# Side-chain replacements in a nanobody against a putative pterin-4-alpha-carbinolamine dehydratase

The target is a putative pterin-4-alpha-carbinolamine dehydratase from Amycolatopsis.

Target sequence: MPEALTDTDITRALGGLADWQGDAHRLSRTVRIPVQAHGSLIGRVQRDAAELSDHAQFERRAGELTFTVTTGCPGTVTGPDLWLAERIEAAIADLT

Starting nanobody, numbered sequentially rather than by an antibody scheme: EVQLVESGGGLVQAGGSLRLSCVASGITDGLDYMAWYRQPPGNERDWVATIAFYYIMYADSVKGRFTVSRDNAKNTLYLQMNSLEPEDTATYYCWDLSRKIWGQGTLVTVSS

Predicted complex (target, then binder):
């Protein structure tokens, strides 16, 4: 099982993830992008997340896409979730 | 102003090794979220490896052959590449997630 991050680790991690929010249970990122680009971004993240199945959730709203990363149920933030956050940020940078 | 400069690329025979460096200048708060990517000629940029705090993850294609590490005292990220194959030929980039900046890239060519 991936090791859960402590509250101290989460605070430090969020300090380095300026556009992310959350706590020890989940991290989330909302990006404003055109609806036409939602599929491309989701597809890229799903391709990456296939190695970590069920770690990423998506919520679509007009002009916004929200990613939530966590491990398991009930969710806890682990090292793989931090890796996935990096992958999401790289995908956003490529599409904007 | 922060900059990332990769070095250590070059021409190497298949089966050989190279060590890439990524030096970050203008940094005062460490290299907590760093990654290596590569872009093969004529192809999309592919993820290679990530350091996120103390968690390290590798792409399946490089597991067991590549090792990522960092030296925060020198503000440097490393990629040790062993058992290189022609398919590893690419321009290698470092990525700083916290600052959302890419390095300029260093070319690695693996000949058979």

All structures and effects described here come from computation, and none has been measured in the laboratory.

## CDR2 and CDR3 against the target helices

Trial 1 combines p.Ala52Trp + p.Lys100Trp, and the predicted effect is negative. In the starting design, which is the first incumbent, Ala52 of CDR2 rests against target Leu82, while Lys100 of CDR3 forms a salt bridge with target Asp19. The variant cannot be placed reliably on the target. Crowding at position 52 and the missing charge at position 100 are both plausible causes.

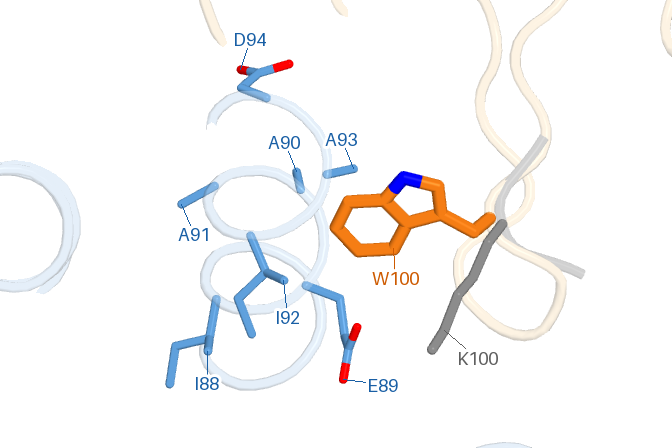
The p.Lys100Trp replacement, overlaid on the incumbent's pose near target Glu89, Ala90 and Ala93, with the old side chain gray, the new one orange and target residues blue. Throughout, dashed lines are the polar contacts of just the one model drawn; the description keeps to bonds found in a majority of the models.

Trial 2, p.Leu97Arg in CDR3, scores far below the incumbent. Leu97 lies against target Leu17, Glu86 and Glu89. Although arginine might seem suited to the glutamates, no credible complex emerges, perhaps because the site cannot accommodate so long a side chain.

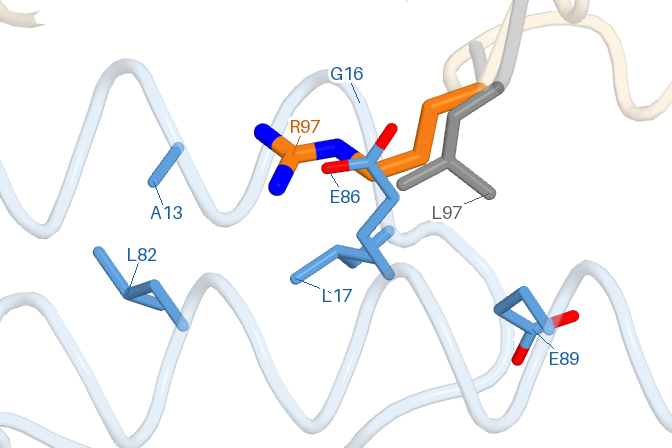
The p.Leu97Arg replacement beside target Leu17, Glu86 and Glu89.

In trial 3, p.Phe53Ile in CDR2 brings a large predicted loss. The phenyl ring covers Asp9, Arg12 and Ala13 near the target's N-terminus, whereas the isoleucine variant finds no dependable position. Hydrophobic character alone appears insufficient here.

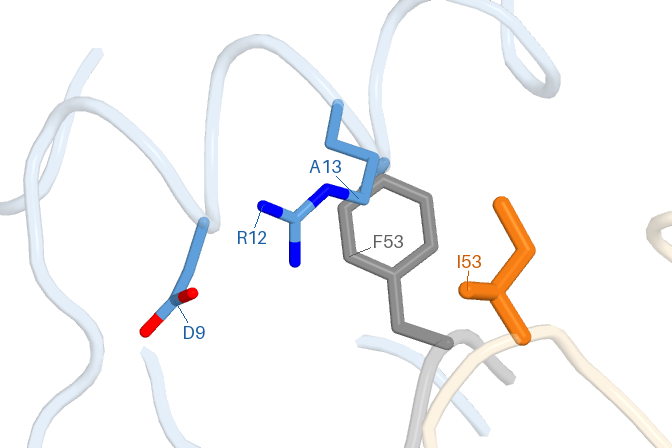
The p.Phe53Ile replacement beside target Asp9, Arg12 and Ala13.

Trial 4 makes p.Phe53Asn, which is expected to hurt severely. An amide could in principle hydrogen-bond to target Asp9 or Arg12, but it offers much less surface than the ring, and the docking is uncertain.

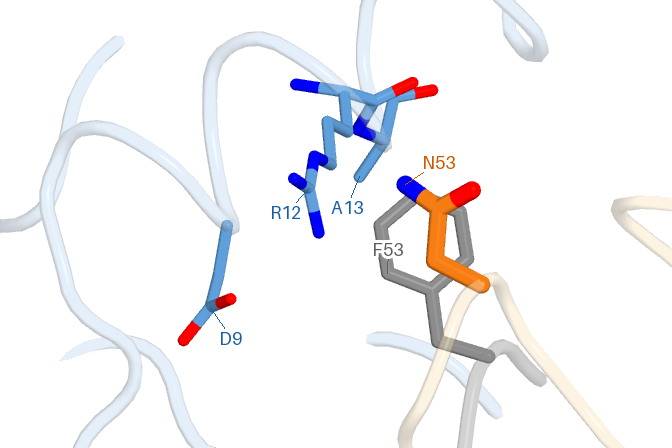
The p.Phe53Asn replacement with target Asp9, Arg12 and Ala13.

With p.Phe53Met, trial 5 underperforms in silico by a wide margin. Methionine is nonpolar and flexible, yet it yields no trustworthy arrangement on the target. This suggests that the flat, rigid shape of phenylalanine matters.

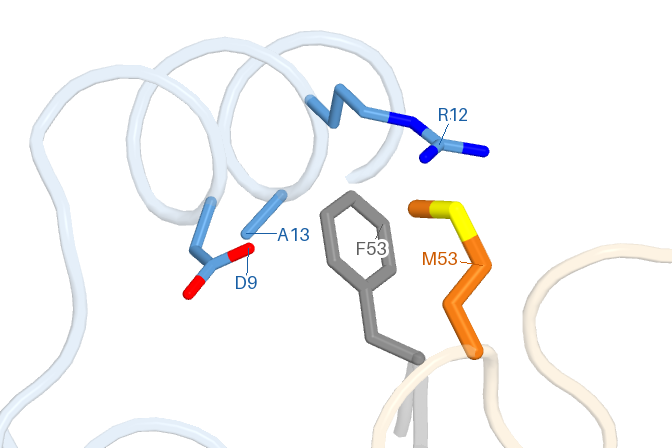
Target Asp9, Arg12 and Ala13 around the p.Phe53Met replacement.

Trial 6 pairs p.Tyr55Met + p.Leu97Asn, with a strongly negative predicted effect. Tyr55 of CDR2 ordinarily lies over target Gly79, Pro80 and Trp83, and Leu97 meets Glu86 and Glu89 farther along that helical stretch. Without the ring and the nonpolar leucine the complex is poorly defined, although neither replacement can be blamed individually.

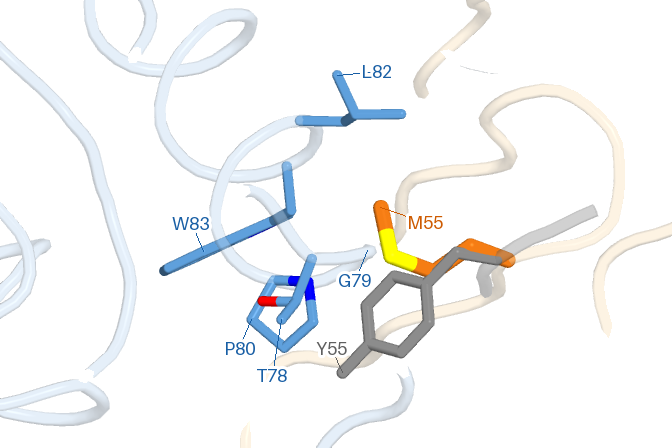
The p.Tyr55Met replacement, overlaid on the incumbent's pose near target Gly79, Pro80 and Trp83.

Trial 7, p.Phe53Asp, scores below the incumbent, which is still the starting design. A carboxylate takes the place of the ring that met target Asp9 and Arg12, and no reliable placement results. The contacts do not explain why this loss is milder than the earlier ones at position 53.

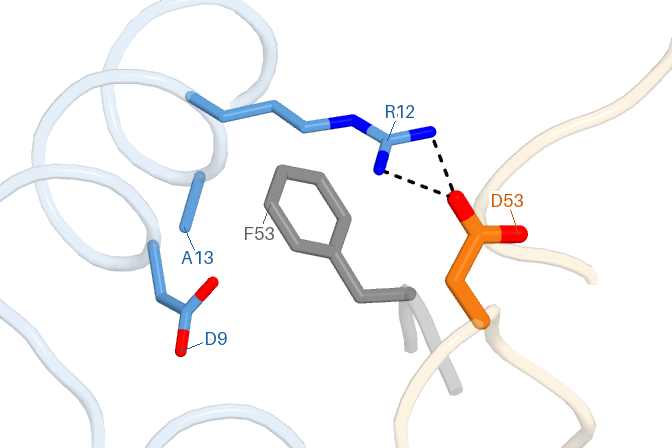
The p.Phe53Asp replacement beside target Asp9, Arg12 and Ala13.

Trial 8 introduces p.Phe53Tyr + p.Tyr54Ala and yields a predicted gain, so both replacements enter the incumbent. Tyr53 keeps the ring against target Arg12 and Ala13, leaves Asp9, reaches Leu82 and hydrogen-bonds to the Ala13 backbone. Ala54 makes no lasting contact, whereas Tyr54 touched target Leu5 and hydrogen-bonded to Asp9. Meanwhile, binder Tyr33 releases target Ala13 and Gly16 and moves its hydrogen bond to the Leu82 backbone. The rings may settle better in this arrangement, but the gain can be assigned only to the pair.

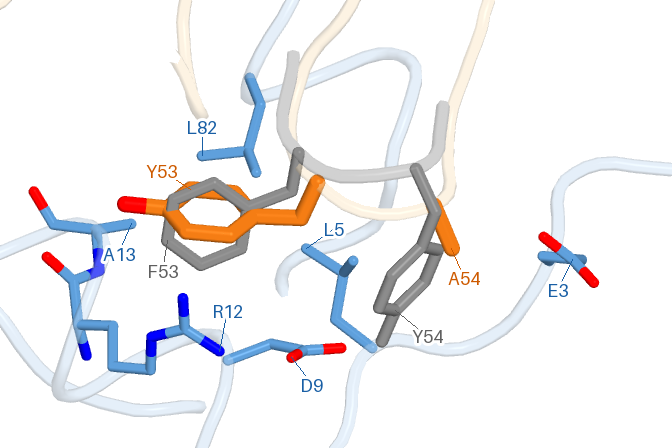
The p.Phe53Tyr + p.Tyr54Ala replacements with target Leu5, Asp9, Arg12, Ala13 and Leu82.

## CDR3 and the surroundings of the target's Leu17 to Asp19 loop

In trial 9, p.Met57Tyr + p.Lys100Glu produces a large predicted loss. Met57 of CDR2 leans on target Trp83, and Lys100 now forms salt bridges with target Asp19 and Glu89. The variant has no convincing binding mode. Repulsion between Glu100 and those carboxylates is a likely cause, though the bulkier residue at position 57 may contribute.

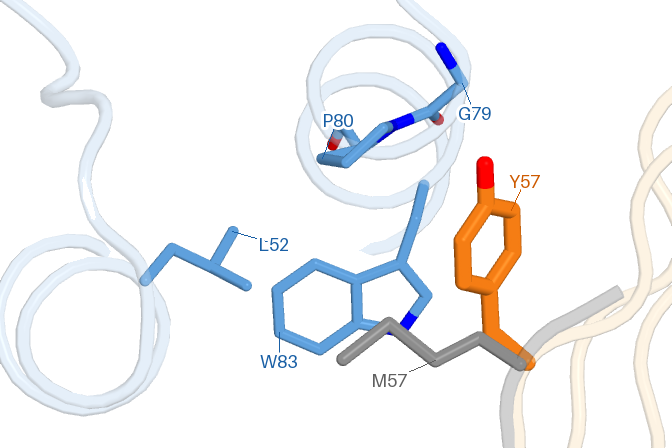
The p.Met57Tyr replacement, overlaid on the incumbent's pose near target Leu52, Pro80 and Trp83.

Trial 10 makes p.Ser98Gly in CDR3 and scores far below the incumbent. Ser98 touches only target Gly16, so the failure to place the variant reliably is hard to explain from contacts alone. Glycine may leave the loop too flexible to present its neighbouring side chains.

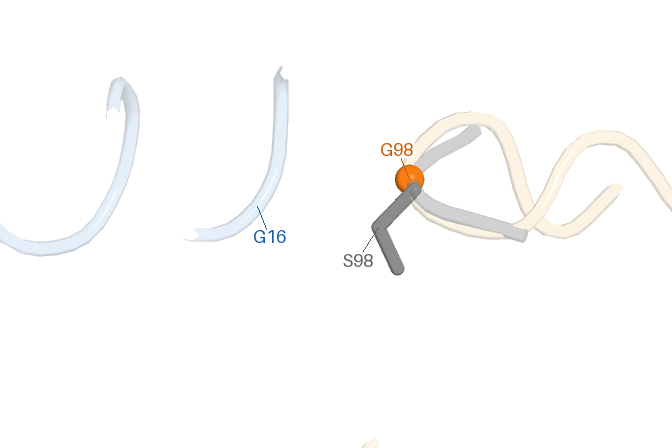
The p.Ser98Gly replacement, overlaid on the incumbent's pose beside target Gly16.

For trial 11, p.Tyr33Glu + p.Tyr53Met, the predicted effect is strongly negative. Tyr33 of CDR1 sits among target Leu17, Leu82 and Glu86, while Tyr53 spans Arg12, Ala13 and Leu82, and each hydrogen-bonds to the target backbone. No stable placement is predicted for the variant. It lacks both rings and may also bring a negative charge close to target Glu86.

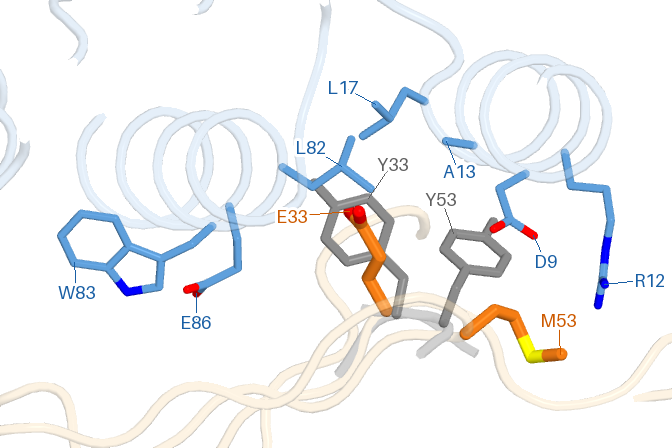
The p.Tyr33Glu + p.Tyr53Met replacements, overlaid on the incumbent's pose near target Arg12, Ala13, Leu17, Leu82 and Glu86.

Trial 12, p.Lys100Arg, outperforms the incumbent in silico and is carried forward. Arginine preserves the salt bridges with target Asp19 and Glu89, and it also rests on Ala18 and hydrogen-bonds to that residue's backbone. Target Arg29 remains a nearby like charge, and binder Ser98 loses its contact with Gly16. The broad guanidinium group probably helps by offering more hydrogen-bond donors while retaining the positive charge.

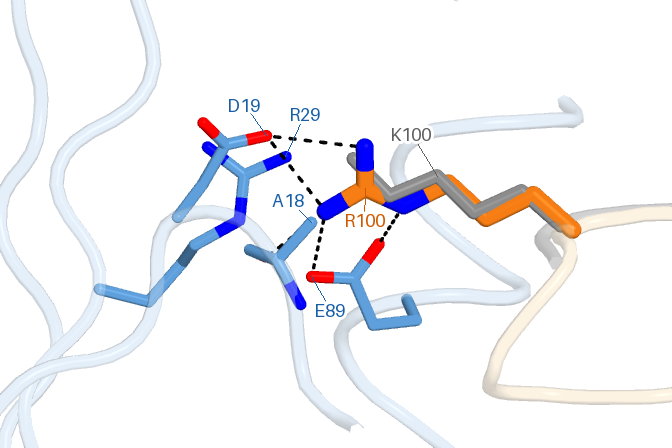
The p.Lys100Arg replacement with target Ala18, Asp19, Arg29 and Glu89.

In trial 13, p.Leu97Thr is expected to help, and it joins the incumbent. Threonine gives up target Leu17 but stays against Glu86 and Glu89. Elsewhere, binder Trp95 gains contact with target Ala93, Thr50 stops pressing against Glu86, and Tyr53 loses its Leu82 contact and its bond to the Ala13 backbone. These mixed changes do not clearly explain the gain. A compact, branched, partly polar residue may fit beside the glutamates better than leucine or arginine, although the asparagine variant of trial 6, with its second replacement, leaves the role of polarity open.

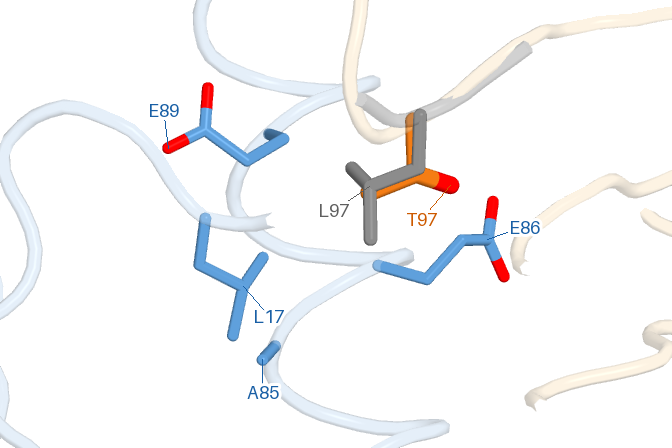
The p.Leu97Thr replacement beside target Leu17, Ala85, Glu86 and Glu89.

## The helical face around target Glu86 and its flanks

Trial 14 tests p.Trp95Thr in CDR3, and the predicted loss is large. The indole stretches across target Glu86, Glu89, Ala90 and Ala93, whereas threonine maintains no contact. The nanobody shifts: its CDR2 picks up target Leu5 and Gly79, while its Ala35 and Tyr37 no longer lie against Glu86. The small alanines of this helix apparently leave a surface that a broad side chain is well suited to cover.

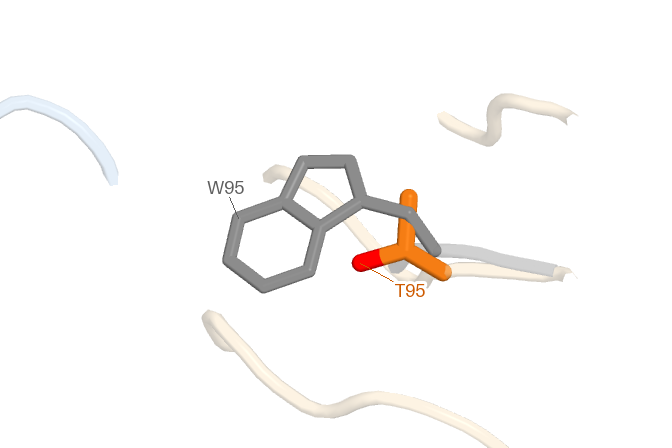
The p.Trp95Thr replacement, with the old binder overlaid on the new pose and no target residue close enough to be drawn.

Trial 15, p.Tyr53Glu, greatly underperforms in silico. In the current incumbent, Tyr53 lies on target Arg12 and Ala13 and hydrogen-bonds to the Arg12 backbone. Glutamate gives no well-defined complex, so a possible charge pair with Arg12 seems a poor substitute for the ring, as with aspartate earlier.

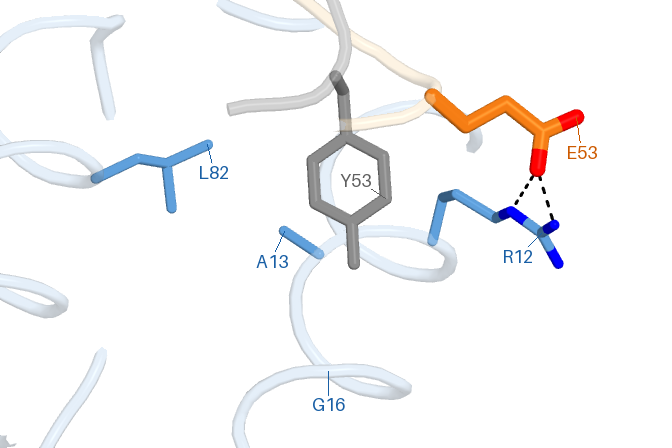
The p.Tyr53Glu replacement with target Arg12, Ala13, Gly16 and Leu82.

With p.Tyr53Val, trial 17 is discussed below; before it comes trial 16.

Trial 16 introduces p.Arg100Asp, which is expected to hurt badly. A short acid replaces the side chain that bridged target Asp19 and Glu89, and the nanobody's position becomes uncertain. Because this charge reversal stands alone, it suggests that those acids matter more to position 100 than the nearby target Arg29.

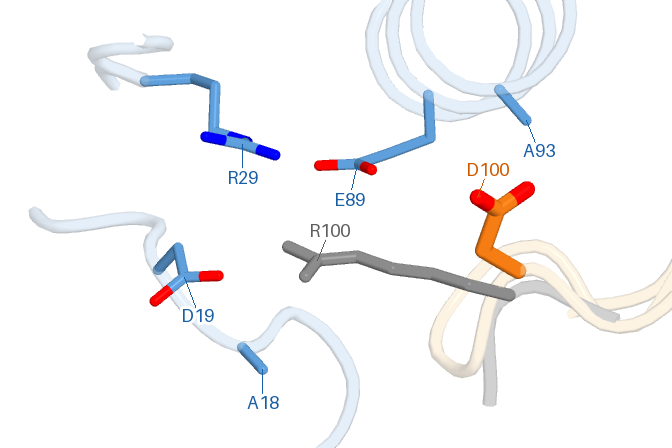
The p.Arg100Asp replacement, overlaid on the incumbent's pose near target Ala18, Asp19, Arg29 and Glu89.

In trial 17, p.Tyr53Val scores far below the incumbent. Valine still touches target Arg12 but loses Ala13 and the backbone hydrogen bond. The salt bridge from binder Asp32 to Arg12 also disappears, as do the contacts of binder Ala35 with Glu86 and Thr50 with Trp83. The ring may therefore help to seat the wider interface.

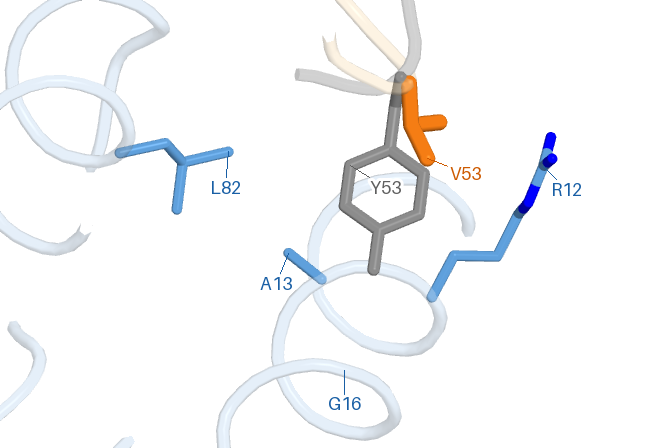
The p.Tyr53Val replacement beside target Arg12, Ala13, Gly16 and Leu82.

Trial 18 combines p.Tyr33Met + p.Thr50Arg, with a strongly negative predicted effect. Met33 touches target Leu82 and Trp83 but lacks the tyrosine's backbone hydrogen bond and its reach to Leu17 and Glu86. In CDR2, Arg50 stays on target Trp83 and trades threonine's hydrogen bond to Glu86 for a salt bridge with Glu51 and contact with Leu52, close to the like charge of Arg87. The binder moves, and its framework Tyr37 loses its own bond to Glu86. The new salt bridge seems unable to offset this disruption.

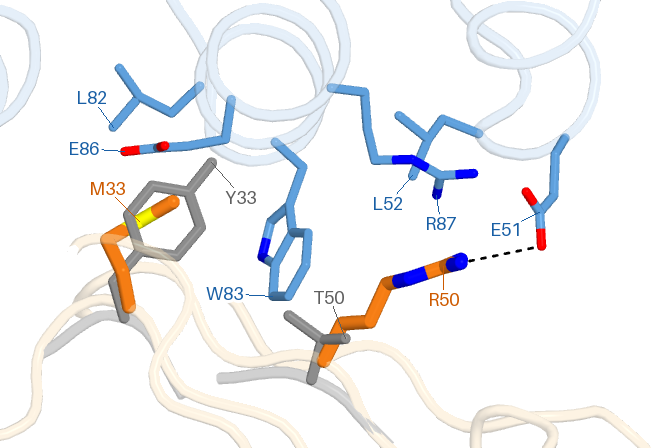
The p.Tyr33Met + p.Thr50Arg replacements, with the old binder overlaid on the new pose near target Glu51, Leu52, Leu82, Trp83, Glu86 and Arg87.

Trial 19, p.Ala35Lys + p.Arg100Phe, results in a large predicted loss. Ala35 of CDR1 sits against target Glu86, where lysine may lack room despite its complementary charge, and phenylalanine cannot reproduce the salt bridges of Arg100. No dependable complex is obtained, and the two effects cannot be separated.

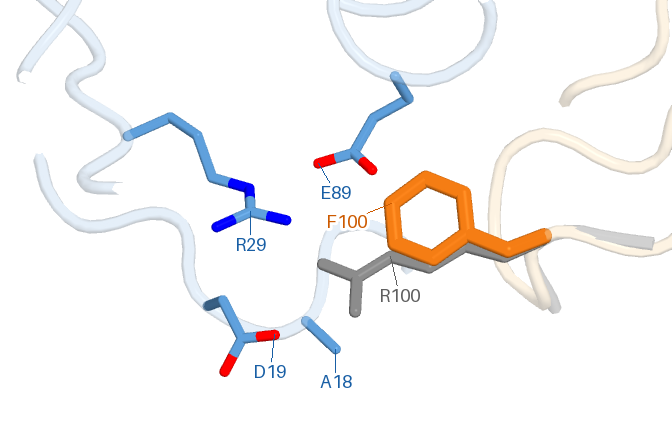
The p.Arg100Phe replacement, overlaid on the incumbent's pose near target Ala18, Asp19, Arg29 and Glu89.

## The interface as a whole

The best design is the incumbent established in trial 13, carrying p.Phe53Tyr + p.Tyr54Ala + p.Leu97Thr + p.Lys100Arg. It scores far above the starting nanobody, and its interface is predicted with confidence.

Final sequence: EVQLVESGGGLVQAGGSLRLSCVASGITDGLDYMAWYRQPPGNERDWVATIAYAYIMYADSVKGRFTVSRDNAKNTLYLQMNSLEPEDTATYYCWDTSRRIWGQGTLVTVSS

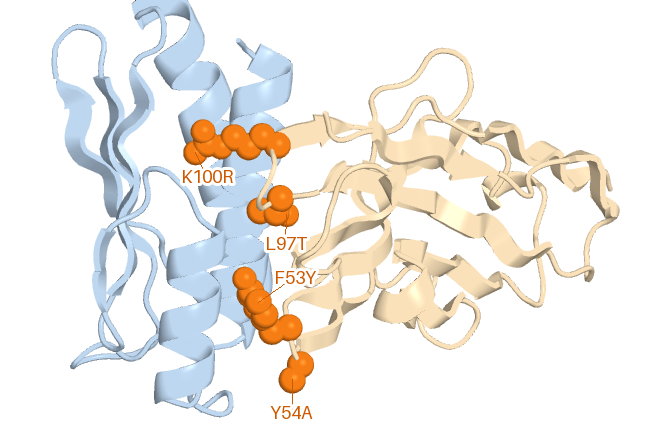
The whole final complex, with the target pale blue, the binder pale orange and the side chains that differ from the start as orange spheres.

The predictions favor a binder that covers the target's helices with aromatic side chains: tyrosine or phenylalanine at position 53 against target Arg12 and Ala13, and tryptophan at 95 across Glu86 to Ala93. The favored design also keeps Tyr33 against target Leu17 and Leu82, Tyr55 over Gly79 and Pro80, and Trp47 and Met57 on Trp83. Its Tyr37 and Thr50 hydrogen-bond to target Glu86, and positions 35 and 52 remain small, although none of these supporting residues is tested alone.

In CDR3, the predictions favor compact threonine at 97, serine over glycine at 98, and a positive charge at 100, preferably arginine, facing target Asp19 and Glu89. Position 54 can be alanine, at least alongside Tyr53. They disfavor the non-aromatic residues tried at 53, a small residue at 95, arginine at 97 and an acid at 100. An opposite charge nearby on the target is not, in these models, sufficient reason to give up a side chain whose shape already fits.